# Mutating a minibinder against a YlxQ family protein

A lone phenylalanine sits among leucines, lysines and arginines at this site on the target, a YlxQ family RNA-binding protein from Bacillales. Every structure and binding outcome here is a prediction from a modelled interface, not a measurement.

Target sequence: MKVGREKWISLLGLAARARELVSGEELVINDIRRKNVYLVLISADASAATAKKIQDKCQHYDIPYKVGADRFVLGSAIGKAERVVIGVKSKGFAGKISDLMDQ

Starting binder, 81 residues: DVLLEALKELRKKEGKITRVEEVEVEGDEDMRVYIVEVKDRYFLFVVFSDGDVIVVPFPDYSEGEFEIVKRADDLLEAVNQ

Modelled complex:
Amino acid sequence: MKVGREKWISLLGLAARARELVSGEELVINDIRRKNVYLVLISADASAATAKKIQDKCQHYDIPYKVGADRFVLGSAIGKAERVVIGVKSKGFAGKISDLMDQ
Amino acid sequence: DVLLEALKELRKKEGKITRVEEVEVEGDEDMRVYIVEVKDRYFLFVVFSDGDVIVVPFPDYSEGEFEIVKRADDLLEAVNQ
């Protein structure tokens, strides 16, 4: 029996249902460059190379990022087997997810 | 009432609201989720206990996707007056 899951993970799942996410390294980088995302999530188990690449892109284009959960938790929340990088395309979801992760 | 205000803003932008339903989602009880219909289009409202509201289009909504907690007919009447 699962104990309750974290609020930001539940909210991420709602964002996925509403098609307010993009996922996968290449697709997220493309949307970072176009400034079509307002928050980037990086799994805590991302390789150092992947994390640095994504973080450098976020910094260059002035997109905030957060590190949290592992790739299986992130993937499951959005209906995928695993995901290392997720972009949030809605300002509302991005702001609230970021705030909840900071708690 | 932040939900009523958000519904009125949606009405101004998108047209007459025809249905408002609170739905059950897995998660913390600090948020309430509504499906809002404008003609045959759907919108997702997420209302947080701190007064924040998220409103986004929900283009792939399918009837029965969520368990309905209640029909918010009082809100529907208020927003359409």
């Amino acid at each position: 029996m699962k104990v309750g899951r974290e609020k930001w993970i539940s909210l991420l799942g709602l964002a996925a249902r509403a098609r307010e996410l993009v996922s996968g390294e290449e697709l997220v980088i493309n949307d970072i460059r176009r400034k079509n995302v307002y928050l980037v999530l990086i799994s805590a188990d991302a390789s150092a190379a992947t994390a640095k690449k994504i973080q450098d892109k976020c910094q260059h284009y002035d997109i905030p990022y957060k590190v949290g959960a592992d790739r299986f938790v992130l993937g499951s929340a959005i209906g995928k087997a695993e995901r290392v990088v997720i972009g949030v395309k809605s300002k509302g979801f991005a702001g609230k997810i970021s705030d909840l992760m900071d708690q | 009432d932040v939900l009523l205000e958000a519904l009125k803003e949606l009405r101004k932008k998108e047209g007459k609201i025809t249905r408002v339903e609170e739905v059950e989602v897995e998660g913390d009880e600090d948020m309430r989720v509504y499906i809002v219909e404008v003609k045959d289009r759907y919108f997702l409202f997420v209302v947080f206990s701190d007064g924040d509201v998220i409103v986004v289009p929900f283009p792939d909504y399918s009837e029965g996707e969520f368990e309905i907690v209640k029909r918010a007919d009082d809100l529907l009447e208020a927003v359409n007056q």

The phenylalanine is target F93, which forms a helical nonpolar patch with L11, L14 and A18. Target R5, K7, R17, R19 and K96 add positive charge, and E20 negative charge. The binder meets them with strands and loops. Each trial mutates the incumbent, the best design so far, and is compared with it.

## Trial 1: D60E/F66E

Both positions lie in binder loops. D60 forms a salt bridge with target R19, and F66 rests against target L14 and R17. Given D60E/F66E, the binder is predicted to bind far worse. E60 keeps the bridge, but E66 has no stable partner. Replacing a ring beside a leucine with a carboxylate is the likelier cause, though the mutations are not tested separately.

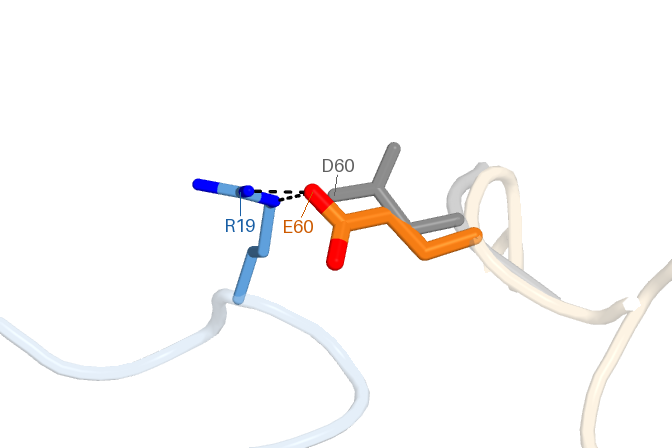
D60E beside target R19, with the old side chain gray, the new one orange and target residues blue. Only one of the repeated predictions is pictured each time, with dashes for its possible hydrogen bonds; the discussion ignores those that don't recur across predictions.

## Trial 2: D52T/K70D

Binder D52, on the fourth strand, pairs with target K96 but lies near the like charge of target D99. K70, on the fifth, makes no lasting target contact. The D52T/K70D variant is expected to bind about equally. T52 only grazes K96, and D70 stays clear of the target. Relief of the repulsion may offset the lost bridge.

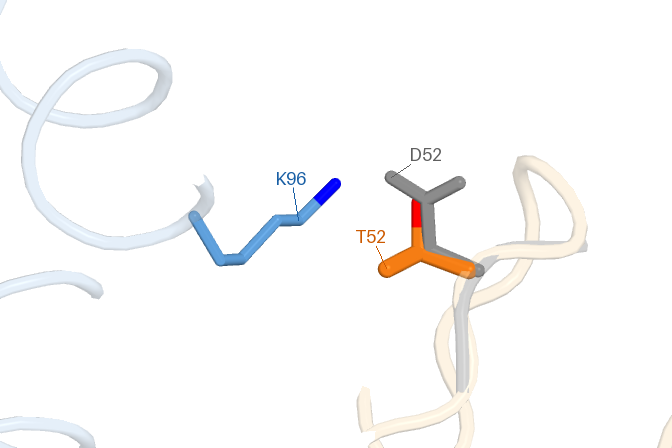
D52T beside target K96.

## Trial 3: D28E/D52T

Binder D28 lies in a loop against target K7, and D52 bridges to target K96. Predicted affinity following D28E/D52T is maintained relative to the incumbent. The longer E28 still leans on K7, while T52 again gives up the bridge, suggesting that this charge pair is dispensable.

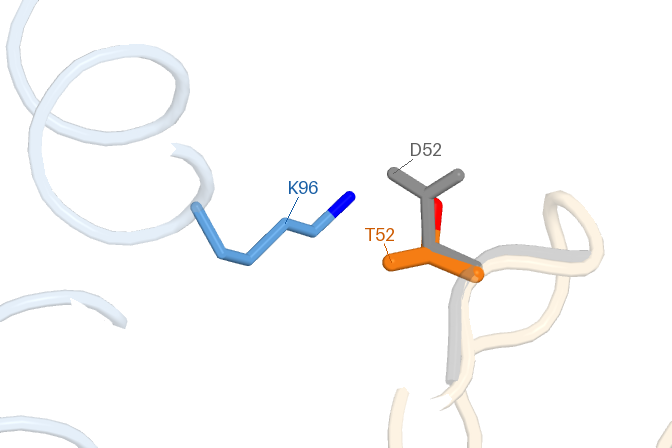
D52T and nearby target K96.

## Trial 4: D52M

Here the binder aspartate between target K96 and D99 becomes nonpolar. If D52M is tested, it is expected to come out level with the incumbent. M52 lies against target G92 and K96. A lysine's hydrocarbon stem can accept nonpolar packing, which may stand in for the salt bridge without improving on it.

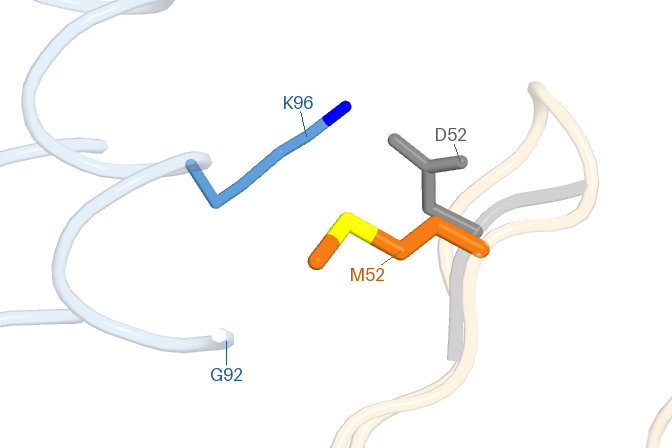
D52M with target G92 and K96.

## Trial 5: D60N

Binder D60 both touches target R19 and pairs with its charge. With D60N, the binder is predicted to bind no differently. N60 stays against R19 and trades the bridge for a backbone hydrogen bond. Binder F58 also reaches R19, and V46 settles against target L14 and F93. These contacts may compensate for the missing charge.

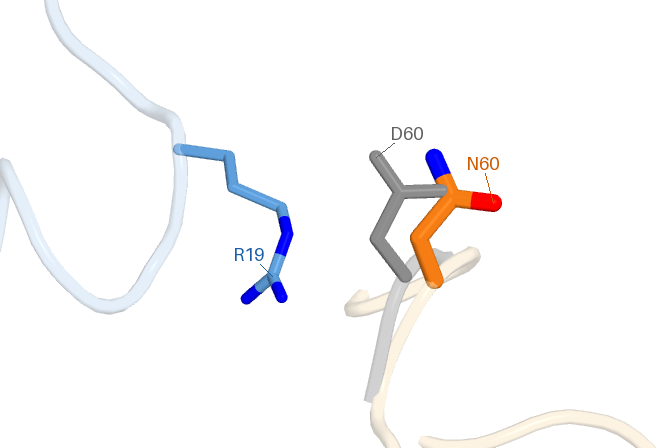
D60N beside target R19, with the old binder laid onto the new pose.

## Trial 6: V25I

Binder V25, in a loop, only brushes target L14. The V25I variant is modelled as binding about equally. The extra carbon brings I25 into fuller contact with L14, while binder F66 slips off target R17. Better packing at this one spot apparently adds little.

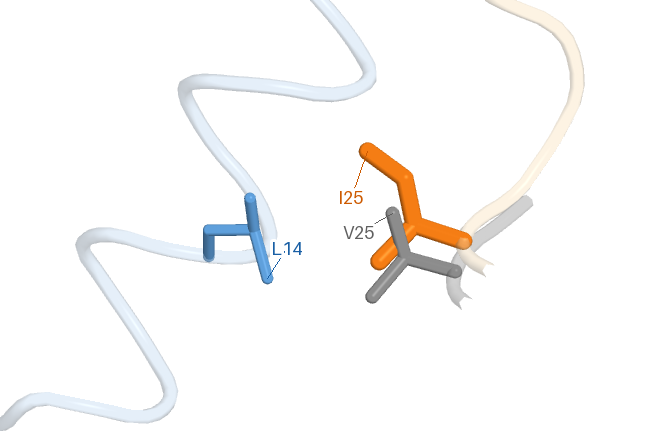
V25I beside target L14.

## Trial 7: D30T

Binder D30 sits in a loop, against target K7 and salt-bridged to it. After D30T, computed affinity holds at the incumbent's level. T30 keeps only a glancing contact with K7. Exposed salt bridges compete with water and often contribute little, which may be the case here.

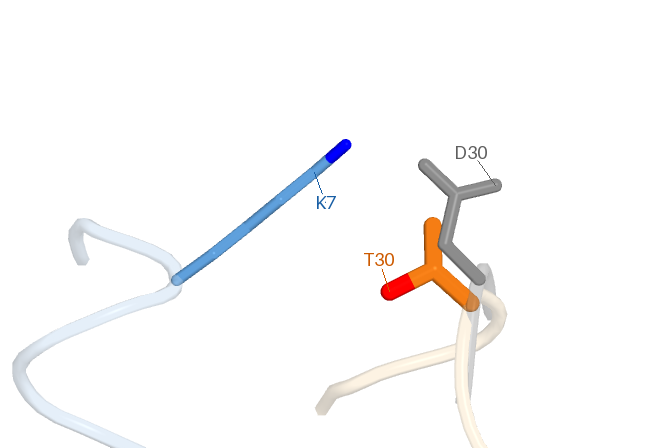
D30T beside target K7.

## Trial 8: D30T/D50S

The binder's loop aspartates D30 and D50 pair with target K7 and K96, respectively. D30T/D50S is expected to come out even with the incumbent. Both bridges disappear, and the new side chains scarcely reach the lysines. Binder D60 gains a backbone hydrogen bond to target R17, and E65 moves against it. Either these compensate or the bridges are worth little.

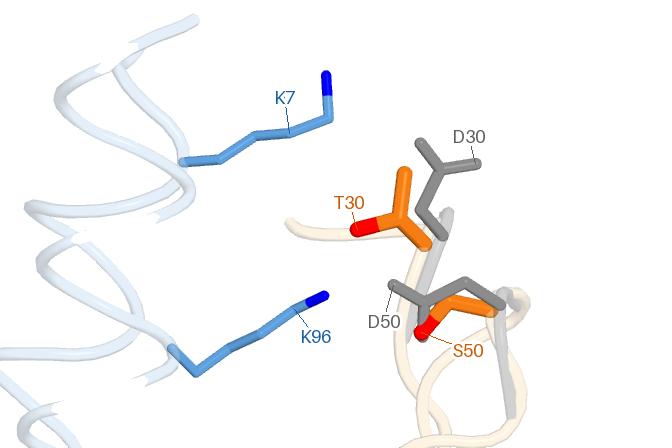
D30T and D50S with target K7 and K96.

## Trial 9: E65R/F66Y

In a binder loop, E65 skims target R17, while F66 lies against target L14 and R17. Carrying E65R/F66Y, the binder is predicted to bind worse. R65 has no steady partner, and Y66 hydrogen-bonds to R17 in place of the former packing. A positive charge near R17, the lost L14 contact, or both could be responsible.

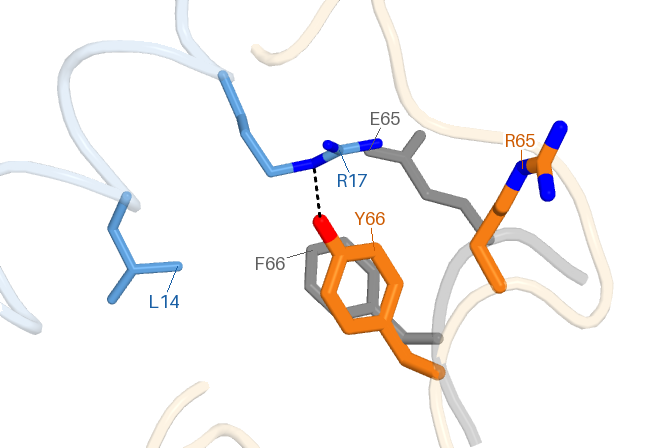
F66Y and E65R near target L14 and R17.

## Trial 10: R71V

Binder R71, on the fifth strand, has no persistent target contact. The R71V variant is expected to bind about as well as the incumbent. V71 is also out of reach. Binder F66 nevertheless leaves target R17, as it does in several other neutral trials, so that contact looks marginal.

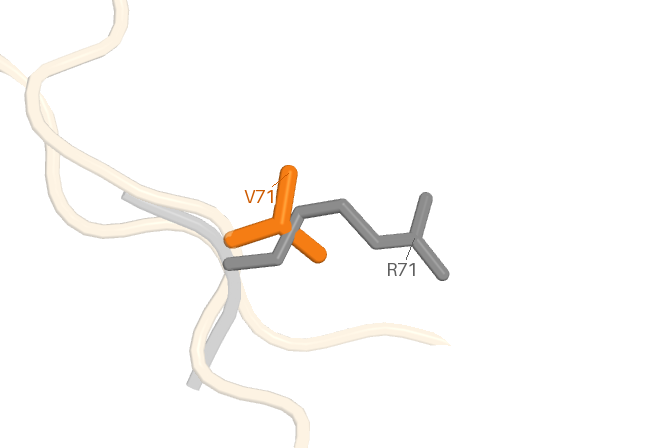
R71V, with no target residue close enough to be drawn.

## Trial 11: V46K

Binder V46, on the third strand, lightly touches target L11 and L14. Predicted affinity following V46K falls steeply. The complex cannot be modelled with confidence, so no new contacts can be assigned. Burying a long, charged side chain against leucines is a plausible cause. A position with little direct contact can still be tightly constrained.

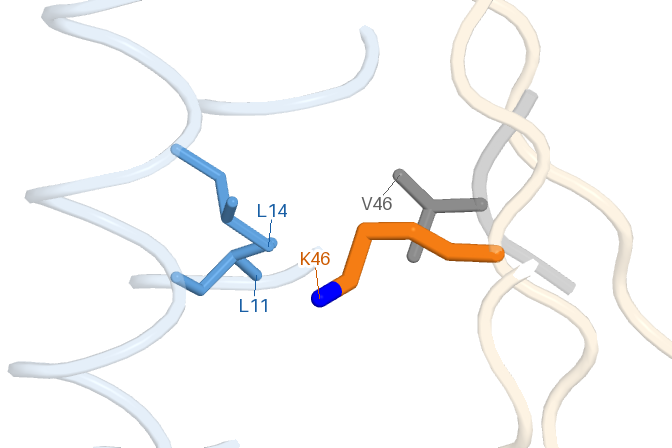
V46K with target L11 and L14.

## Trial 12: V56A/E65Q

Binder V56, on the fourth strand, sits against target E20 and F93, and loop residue E65 grazes target R17. If V56A/E65Q is tested, it is expected to fall behind the incumbent. A56 retains F93 but loses E20, and Q65 still just reaches R17. The cost could come from reduced packing or from removing an acid near the arginine.

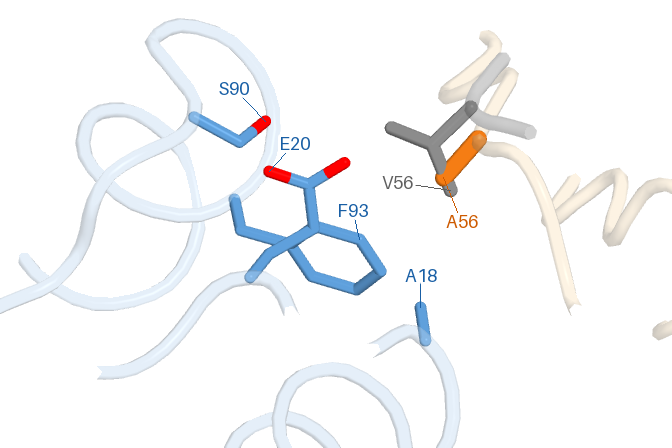
V56A among target A18, E20, S90 and F93.

## Trial 13: D28Q/V56K

Binder D28 touches target K7, and V56 touches target E20 and F93. Given D28Q/V56K, the binder is predicted to bind no differently. Q28 leaves K7, where binder E29 steps in. K56 keeps both of the valine's partners and adds a salt bridge to E20. Unlike position 46, this one offers a lysine a countercharge, which may explain the tolerance.

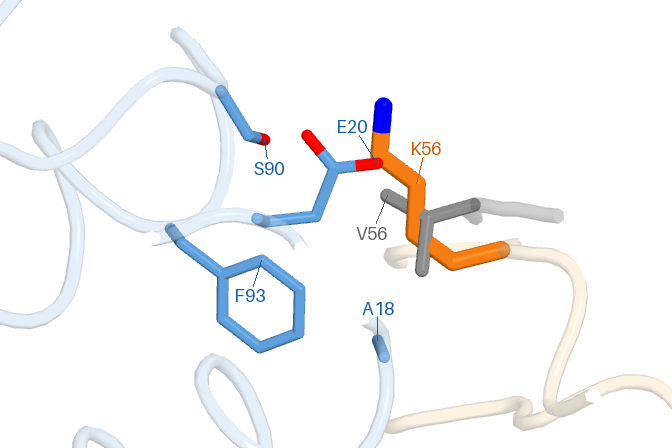
V56K among target A18, E20, S90 and F93.

## Trial 14: M31F

Binder M31, on the second strand, lies against target L14. The M31F variant is predicted to bind better, and it becomes the incumbent. F31 packs against target L11 instead, while binder V25 closes onto L14. Binder E26 and D52 gain packing with target R5 and K96, whereas D60 and F66 lose theirs with target R19 and R17. The broad, rigid ring may let the binder cover the leucines more fully.

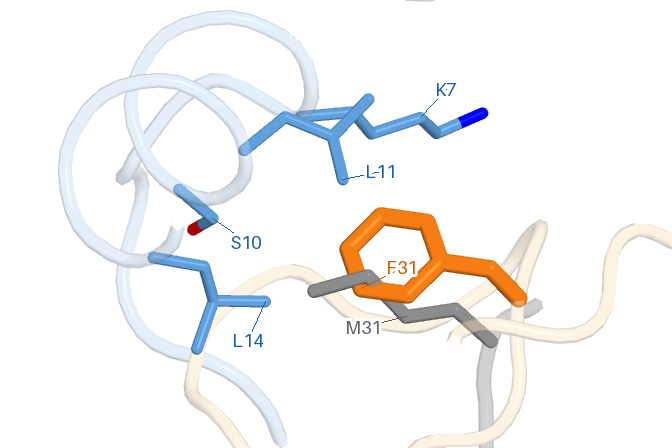
M31F among target K7, S10, L11 and L14.

## Trial 15: D30G/V56A

On the M31F background, binder D30 bridges to target K7, and V56 contacts target E20 and F93. Predicted affinity following D30G/V56A increases, and both mutations join M31F in the incumbent.

G30 makes no stable target contact, and A56 only brushes target A18, E20 and F93. Binder F31 now also reaches target L100, while F58 leaves target A18 and F66 leaves target L14. A flexible glycine may help the neighbouring ring settle, but neither mutation is isolated. V56A also belongs to the pair predicted to be weaker in trial 12, so its effect alone is unknown.

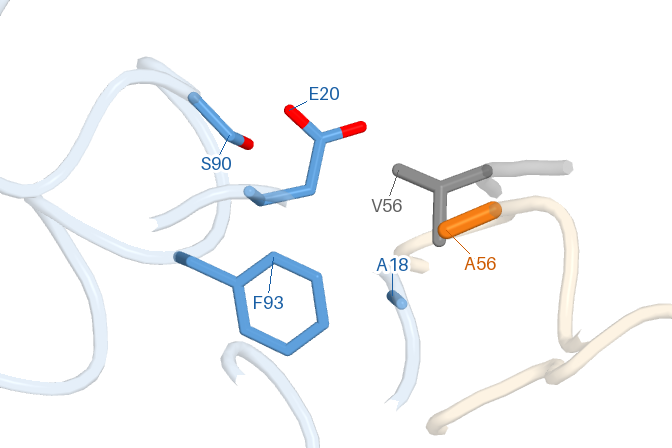
V56A with target A18, E20, S90 and F93.

## Trial 16: F58L

In the incumbent, binder loop residue F58 rests on target R17. F58L is expected to come out level with that design, which is therefore retained. L58 touches both R17 and target A18, and binder V33 and F66 meet target L14. Binder E29 loses target K7, and D60 loses its backbone hydrogen bond to R17. These exchanges may cancel, and an aromatic ring seems unnecessary here.

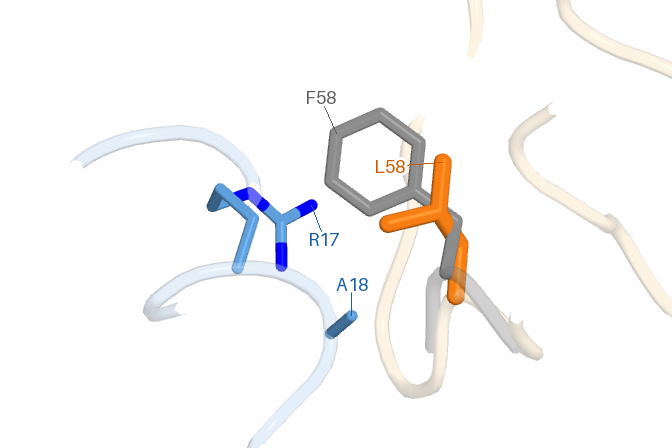
F58L beside target R17 and A18.

## The resulting design

The best design overall carries D30G/M31F/V56A. It is predicted to bind far better than the starting binder, with a confidently modelled interface.

Final sequence: DVLLEALKELRKKEGKITRVEEVEVEGDEGFRVYIVEVKDRYFLFVVFSDGDVIVAPFPDYSEGEFEIVKRADDLLEAVNQ

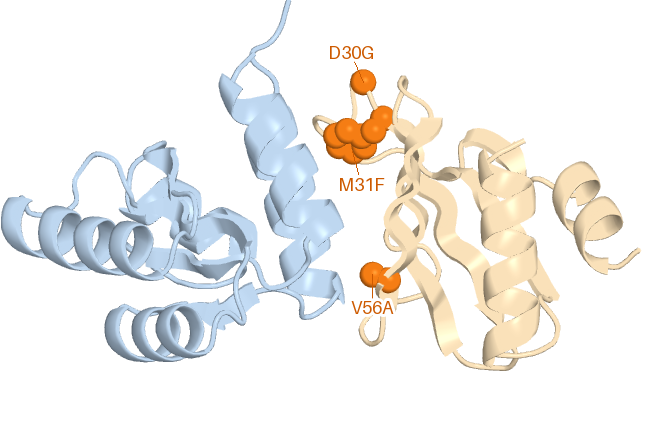
The whole final complex, with the target pale blue, the binder pale orange and side chains that differ from the start as orange spheres.

## What this target wants from a binder

The predictions favor nonpolar coverage of the target's helical patch. Binder F31 covers target L11 and L100, L44 meets L14, F48 spans L11 and K96, and I54 lies against G92, F93 and K96. Phenylalanine at 31 is the only gain traced to a single mutation. The roles of 44, 48 and 54 rest on modelled contacts alone. Position 58 accepts phenylalanine or leucine against target R17.

Around that patch, the predictions allow a range of polar side chains. Binder D50 and D52 pair with target K96, and E65 with R17. Backbone hydrogen bonds link binder E26 to target S10 and D60 to R17. The starting salt bridges from positions 30, 50, 52 and 60 each look replaceable. Glycine at 30 and alanine at 56 are favored as a pair alongside F31.

Above all, the predictions argue against lysine at binder position 46, where valine faces the target's leucines. More tentatively, they favor keeping phenylalanine at 66 and an acid at 65, since every variant changing either is predicted to bind worse, though always with a second mutation present.